# Side-chain swaps in a minibinder for a VOC family protein

The binder covers a sheet of strands on a VOC family protein from Bacteroidota, along with neighbouring loops and the target's N-terminal tail. This surface mixes hydrophobic, polar and charged side chains. The 90-residue minibinder meets it with its second helix, loops and strands.

Target sequence: MEKKNYQLGQFVWADYATEQAEALKEFYKEVAGWKEHPIAMKDDAGDYQDYAMLTADNEAAGGVCHRRGVNSKIPSQWIMYIYAPDVDERLEKVLALGGKFIHGSKGKDDKYSFVIVEDPAGAVFGIGRME

Starting binder: SREEELAKKEVEIPAPLYMMFFRLLLQFQKEMSKKLSDRGIKHTYKKESWPFGGLLFDEVNFYRGDKLLVAITLSMDEYGEIEEEIEYFN

Predicted starting complex, target first:
């Protein structure tokens, strides 16, 4: 299988955690012509589905997911993610330059797999290492 | 029992990780579709996802009529570590 070669700063993904995931995945199917691929999820309240969305040509489009379980604290808006091999280093730069930390998740090595941050003007985006 | 504990385990994989995981499944799907088509093999496929033991499984199976030809299964843990398996059938 071929490996993906991401470059530092490349936009690599977008997703949208929402309280209205079922209605909004249908909205985007109509507006953008997307198709859905259910992702089987489970939290303490039970089983549910998040949605990986595709274009008609089966290219990944974005994620529409519930604000449940580990995704309950993700800000409810489209969040674009840039690639960085060392997320902790990028977070330090964000903070030093007047940005803010919102949320993050750590990998096995106790370093961030991704963070969600604000730039100094309040725009929300993500930084992830895609491992 | 251990099986009961595993069946109850929550999926603790955040959305950015499992969305990228899905993109990998799509890449496998496209590569396999091309291999089958290049050999003149007509096929359909079906994708499915399920949780077990805290892992997320995502799978694409290829068919000729009702006959299973190839199964591609990926799994991801809460750290984003991925396992891949491709099985061919007669």
């Amino acid at each position: 299988m071929e490996k993906k070669n991401y470059q530092l700063g490349q936009f690599v993904w977008a997703d949208y955690a929402t309280e209205q995931a079922e209605a909004l995945k249908e909205f985007y199917k109509e507006v953008a012509g997307w198709k859905e691929h259910p992702i089987a999820m489970k939290d303490d309240a039970g089983d549910y589905q998040d949605y990986a969305m595709l274009t008609a040509d089966n290219e990944a489009a974005g994620g529409v997911c519930h604000r449940r379980g580990v995704n309950s604290k993700i800000p409810s808006q489209w969040i674009m993610y840039i690639y960085a091999p060392d997320v902790d280093e990028r977070l330090e730069k964000v903070l030093a330059l007047g940005g803010k930390f919102i949320h993050g998740s750590k990998g096995k090595d106790d370093k961030y797999s991704f963070v969600i941050v604000e730039d100094p003007a309040g725009a929300v985006f993500g930084i992830g290492r895609m491992e | 029992s251990r099986e009961e504990e595993l069946a109850k385990k929550e999926v603790e994989i955040p959305a950015p990780l499992y969305m990228m995981f899905f993109r990998l499944l799509l890449q496998f799907q496209k590569e396999m579709s091309k291999k089958l088509s290049d050999r003149g093999i007509k096929h359909t496929y079906k994708k499915e996802s399920w949780p077990f033991g805290g892992l997320l499984f995502d799978e694409v199976n290829f068919y000729r009529g009702d006959k299973l030809l190839v199964a591609i299964t990926l799994s991801m843990d809460e750290y984003g570590e991925i396992e891949e398996e491709i099985e061919y059938f007669n």

All structures and outcomes here are computed predictions, plausible but untested by experiment. Each candidate makes swaps in the incumbent, the best binder so far, and is compared with it.

## E12K and E31Q

Problem: Loop residue E12 rests on target V70, while helix residue E31 grazes target M1 and E2. What happens when both acids are replaced?

Solution: The candidate ranks better and becomes the incumbent. K12 keeps V70, while Q31 packs against M1 and E2 and hydrogen-bonds to E2's backbone. Less repulsion from E2 may contribute, though neither swap is isolated.

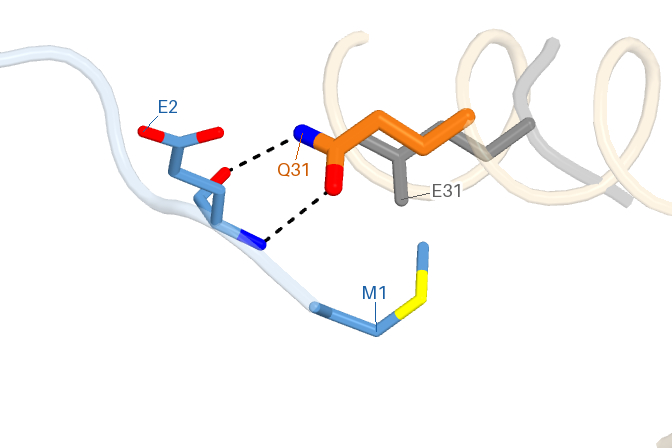
E31Q beside target M1 and E2, with the old side chain gray, the new orange and target residues blue. These views use one predicted model apiece and draw its polar contacts as dashes; a bond that most other predictions lack is treated as absent in the text.

## F28M and L56F

Problem: Helix residue F28 touches target M1 and K3; strand residue L56 touches target I39. What if one loses a ring and the other gains one?

Solution: The modelled interface deteriorates sharply. M28 retains only M1, and F56 still meets I39. Binder L24 and Q27 also lose tail contacts, suggesting a looser hold there.

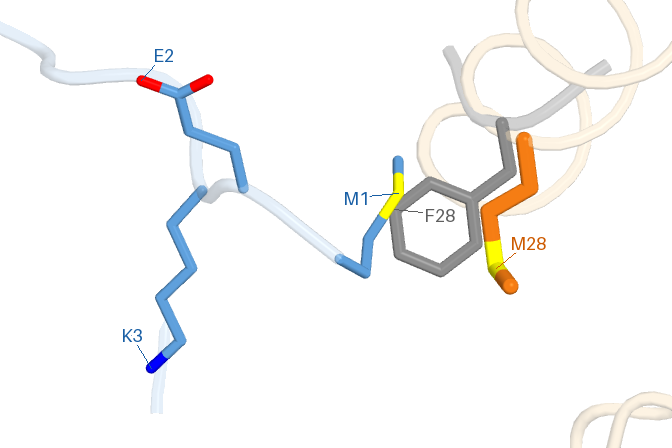
F28M with target M1, E2 and K3.

## P14I and K30Q

Problem: Loop residue P14 lies against target V70 and F114, and helix residue K30 forms a salt bridge with target E59. How do isoleucine and glutamine fare?

Solution: They rank far worse, and the binder cannot be placed reliably. Isoleucine may be too bulky just before the helix, but there are no dependable contacts to check.

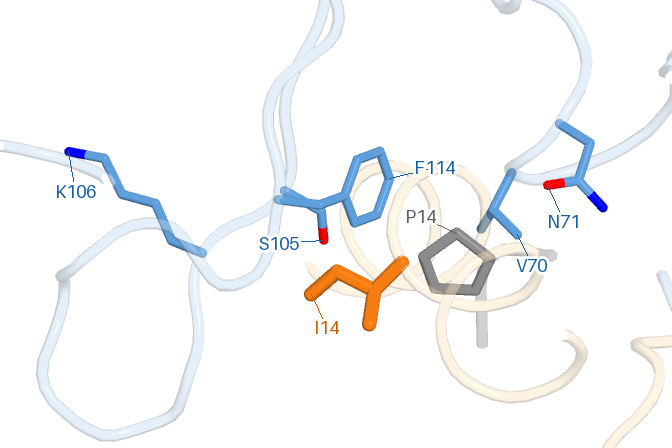
P14I overlaid on the incumbent's pose, near target V70, N71 and F114.

## E10G

Problem: Loop residue E10 touches target D43 and D44, hydrogen-bonding to D44's backbone despite their like charges. What does removing its side chain do?

Solution: It is expected to hurt. G10 only brushes target K42. Lost contacts and added flexibility probably outweigh any relief from repulsion.

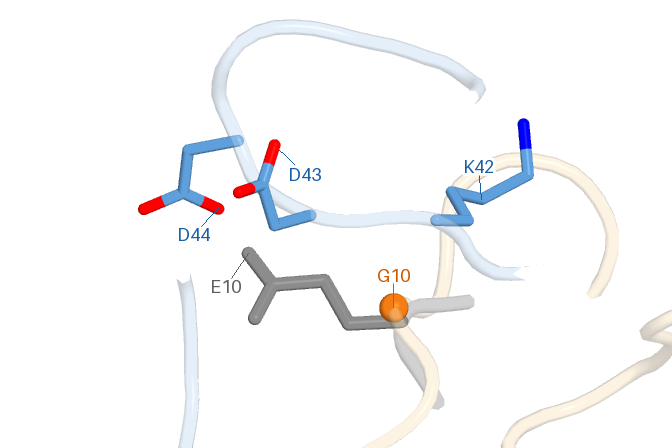
E10G alongside target K42, D43 and D44.

## L17S and D58V

Problem: Helix residue L17 meets target F114, and strand residue D58 hydrogen-bonds to target H37. What follows from making the first polar and the second hydrophobic?

Solution: The modelled interaction gets weaker. S17 scarcely reaches F114, and V58 has no lasting target contact. Either loss could be responsible.

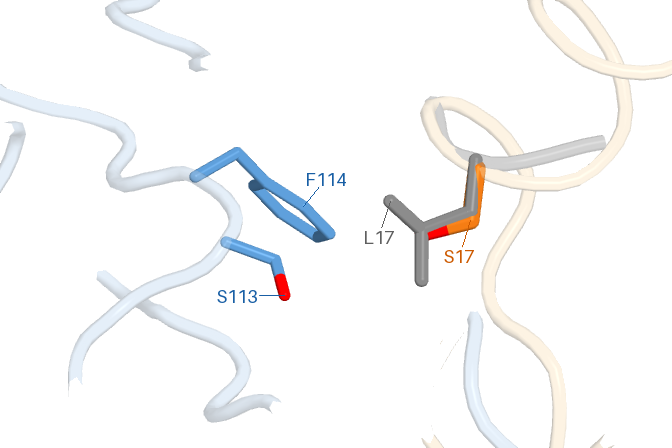
L17S near target S113 and F114.

## L17P and L56Q

Problem: These binder leucines cover target F114 and I39, respectively. How do proline and glutamine compare?

Solution: This candidate ranks far worse. P17 keeps F114, but Q56 only skims target I39, A40 and M41, and binder E10 and V11 lose hydrogen bonds. Proline may distort the helix's start, while glutamine probably suits the hydrophobic patch poorly.

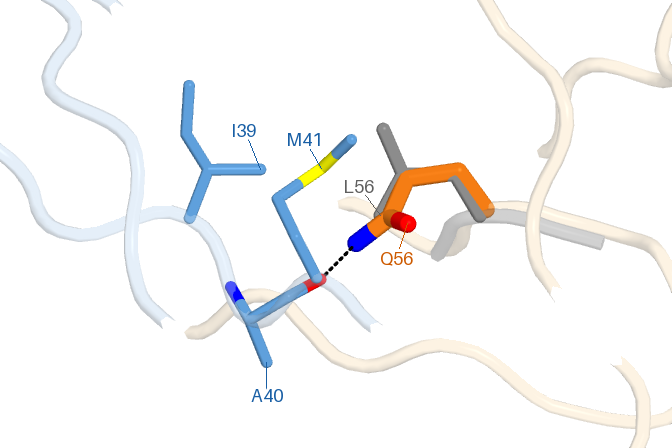
L56Q with target I39, A40 and M41.

## L17A and F22Y

Problem: On the helix, L17 touches target F114, and F22 sits among target H37, A52 and L54. What comes of trimming one and adding a hydroxyl to the other?

Solution: The modelled interface deteriorates. Y22 adds target I39, but A17 loses F114 and binder D58 stops packing against H37. Those losses may outweigh the gain.

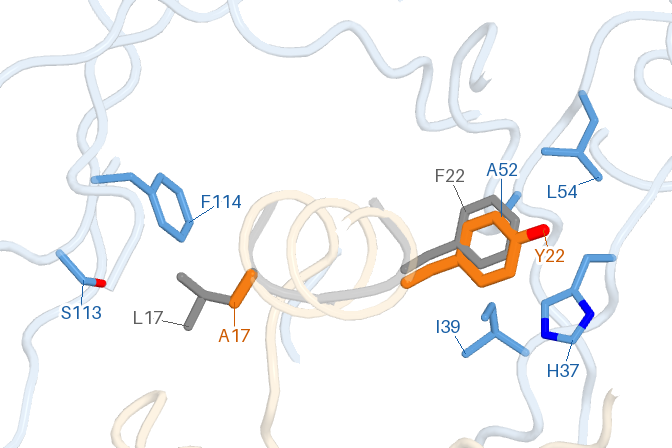
F22Y and L17A amid target H37, I39, A52, L54 and F114.

## E10L and E81D

Problem: Binder E10 contacts target D43 and D44, while strand residue E81 hardly reaches target K108. Do leucine and a shorter acid help or hurt?

Solution: The pair is expected to hurt. Binder D81 and D77 both gain salt bridges to K108, but L10 loses the hydrogen bond to D44's backbone, possibly a greater cost.

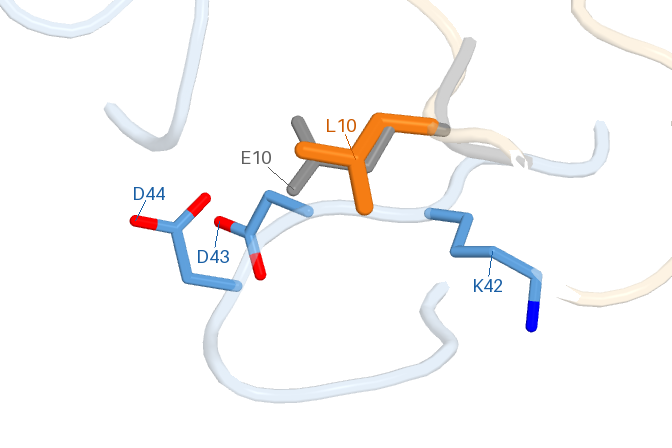
E10L beside target K42, D43 and D44.

## L24Q

Problem: Helix residue L24 leans on target K3. What does a polar side chain do here?

Solution: The ranking is essentially unchanged, so the incumbent stays. Q24 also leans on K3, suggesting that this contact does not require leucine.

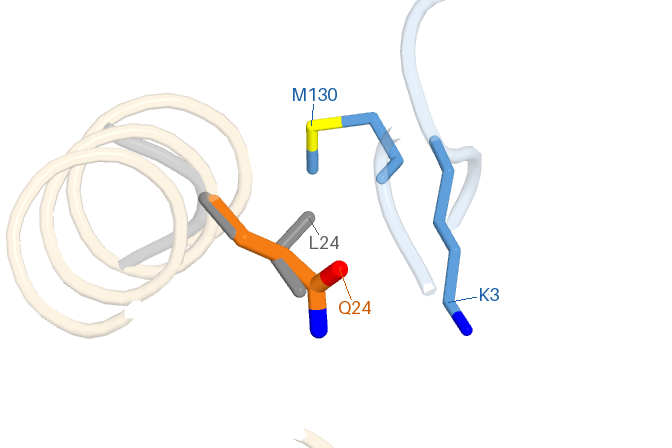
L24Q near target K3 and M130.

## Y18F and E84F

Problem: Helix residue Y18 packs against target I39, M41 and D50 and hydrogen-bonds to target D50 and N71. Strand residue E84 pairs with target K3. What if both become phenylalanine?

Solution: The candidate ranks far worse, with no trustworthy placement. Phenylalanine can supply neither the hydroxyl's hydrogen bonds nor the salt bridge, and either might matter.

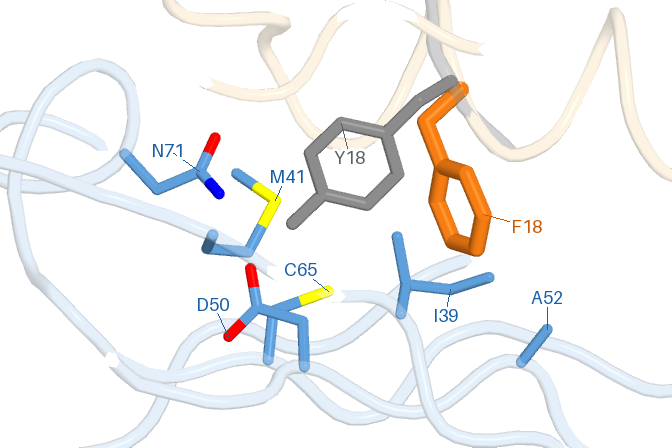
Y18F among target I39, M41, D50 and N71.

## K47I

Problem: Strand residue K47 lies against target H37. How does an uncharged, branched side chain fare?

Solution: The modelled interaction gets stronger, and K47I is carried forward. I47 keeps H37, which now hydrogen-bonds to binder S49. Binder M19 gains target I39, L56 shifts to target M41, and K30 loses its salt bridge. Isoleucine favors strands and may settle this one against the target.

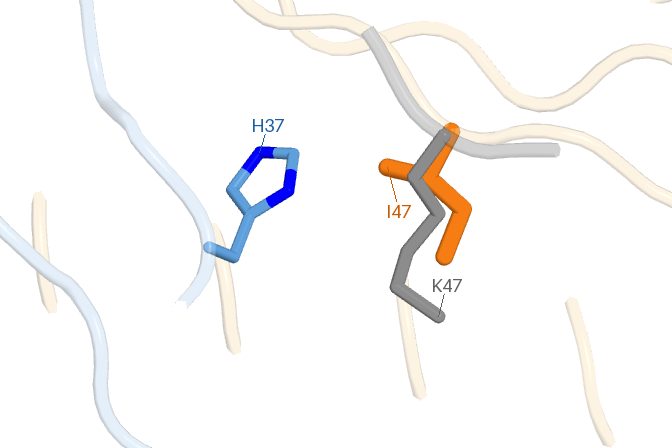
K47I next to target H37.

## E10Q and K12H

Problem: In the binder's loop, E10 meets target D43 and D44, and K12 meets target V70. What do an amide and a histidine change?

Solution: They rank worse. Q10 preserves the contacts without the like charge, but H12 nearly loses V70, and binder A7 loses its hydrogen bond to target K42. The loop may sit less securely.

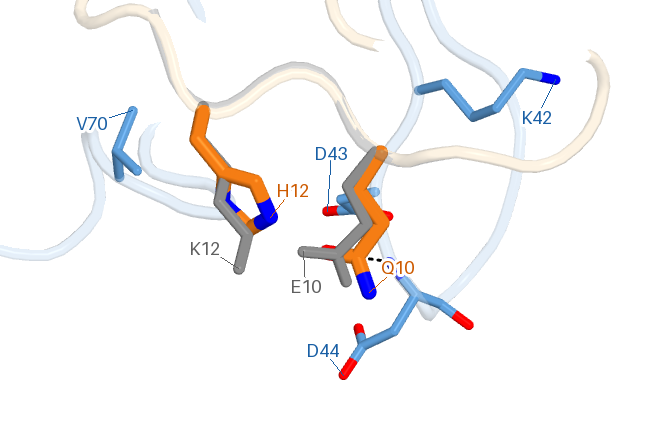
E10Q and K12H with target K42, D43, D44 and V70.

## P14A and R23K

Problem: Binder P14 touches target V70 and F114. Helix residue R23 packs against target W13 and A60 and hydrogen-bonds to target Y6 and V12's backbone. How do smaller residues compare?

Solution: The modelled interface improves, giving a new incumbent. A14 keeps only F114 and K23 keeps all but Y6, while binder P51 gains target M41 and K42. The local losses do not explain the result; a small repositioning might.

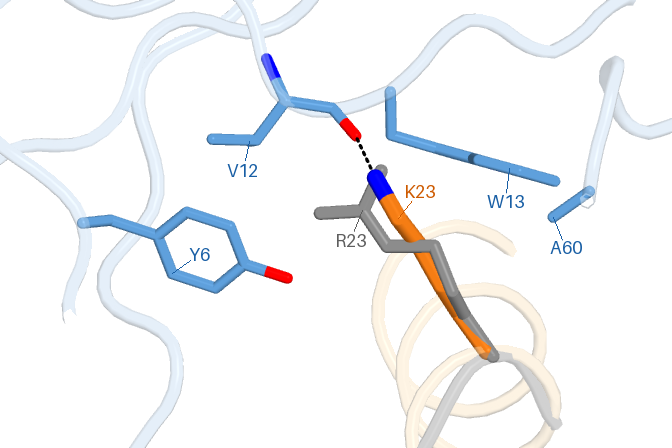
R23K among target Y6, V12, W13 and A60.

## A14S and S49A

Problem: Binder A14 touches target F114; strand residue S49 touches target I39 and hydrogen-bonds to target H37. What if alanine and serine trade places?

Solution: The modelled interaction gets much weaker. S14 gains a hydrogen bond to target N71, but A49 loses the one to H37, and binder P51 leaves target M41. Poorer strand anchoring is a plausible cause.

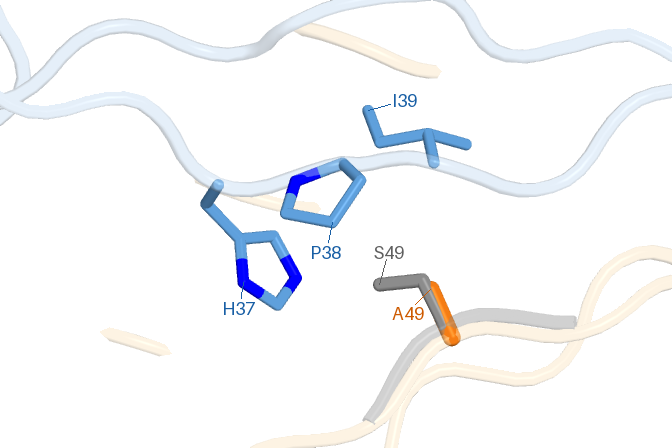
S49A beside target H37, P38 and I39.

## M32V and E48K

Problem: Helix residue M32 rests on target M1, and strand residue E48 grazes target H37. What do shortening and charge reversal bring?

Solution: The candidate ranks about level and is not adopted. Both contacts persist, suggesting tolerant positions.

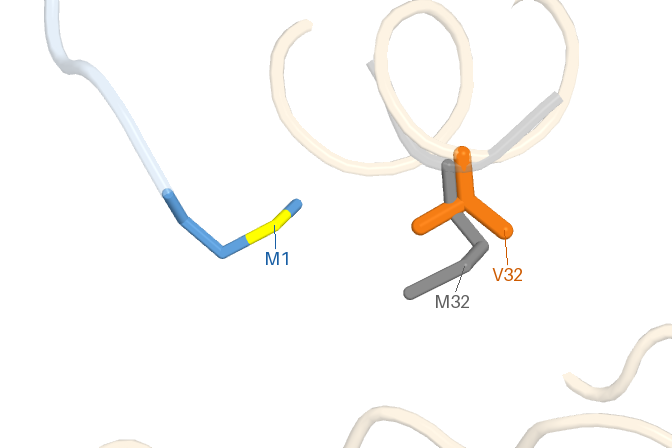
M32V next to target M1.

## Y18N and F28L

Problem: Binder Y18 reaches target I39, M41, D50 and N71, while F28 covers target M1 and K3. What happens without their rings?

Solution: The modelled interface deteriorates greatly. N18 keeps only I39, and L28 only M1. Asparagine is probably too short to reproduce tyrosine's hydrogen bonds, though both swaps may contribute.

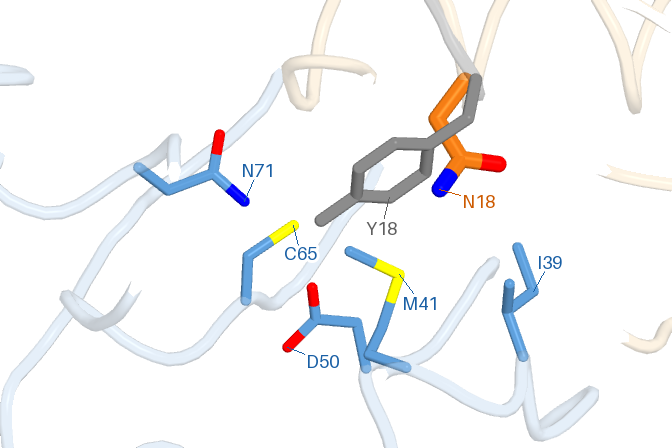
Y18N amid target I39, M41, D50 and N71.

## P16V and F28L

Problem: Near the helix's start, P16 packs against target Y81 and F114; farther along, F28 meets target M1 and K3. How do valine and leucine fare?

Solution: They rank worse. V16 keeps its partners and adds a backbone hydrogen bond to target D15, but L28 makes no consistent contact and binder Q27 loses target Y6. A looser tail may again be responsible.

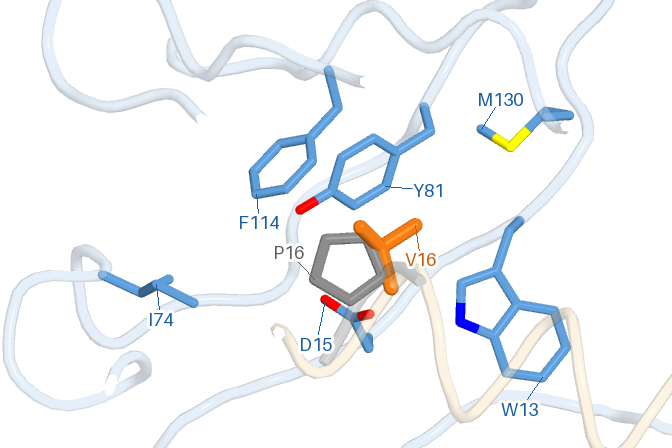
P16V near target D15, Y81 and F114.

## The design with E12K, P14A, R23K, E31Q and K47I

The best design carries these five swaps and ranks far better than the start, with a confidently predicted interface.

Final binder: SREEELAKKEVKIAAPLYMMFFKLLLQFQKQMSKKLSDRGIKHTYKIESWPFGGLLFDEVNFYRGDKLLVAITLSMDEYGEIEEEIEYFN

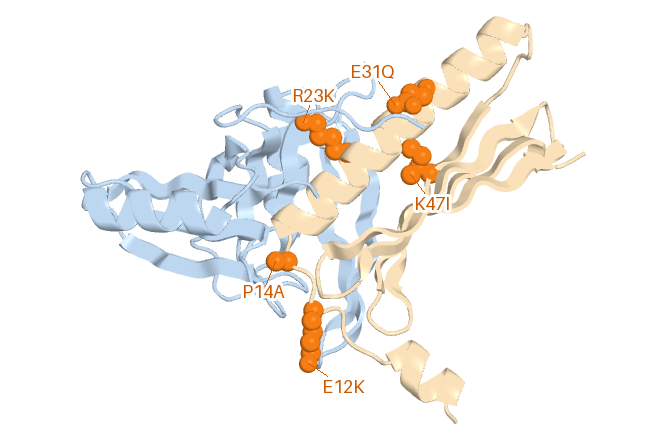
The final complex, with the target pale blue, the binder pale orange and changed side chains as orange spheres.

## What this target wants

The predictions favor a helix that lays hydrophobic side chains across the target's sheet. Binder M19, M20 and F22 cover the patch around target W13 and A52, while Y18 combines ring packing with hydrogen bonds to target D50 and N71. Beside target F114, the favored binder combination is a small A14 with P16 and L17. Aromatic F28 and the amides Q27 and Q31 hold the target's tail.

Along the target strand from H37 to K42, the predictions favor branched I47, hydrogen-bonding S49 and leucine at binder position 56. In the binder's loop, they favor keeping E10 despite nearby acids. Binder positions 24, 32 and 48 appear more forgiving.

Every candidate replacing E10, L17, Y18, F28 or L56 ranks worse, so such swaps look best avoided, although among these only E10 is changed alone. An added salt bridge or hydrogen bond does not ensure a better prediction when existing contacts are lost.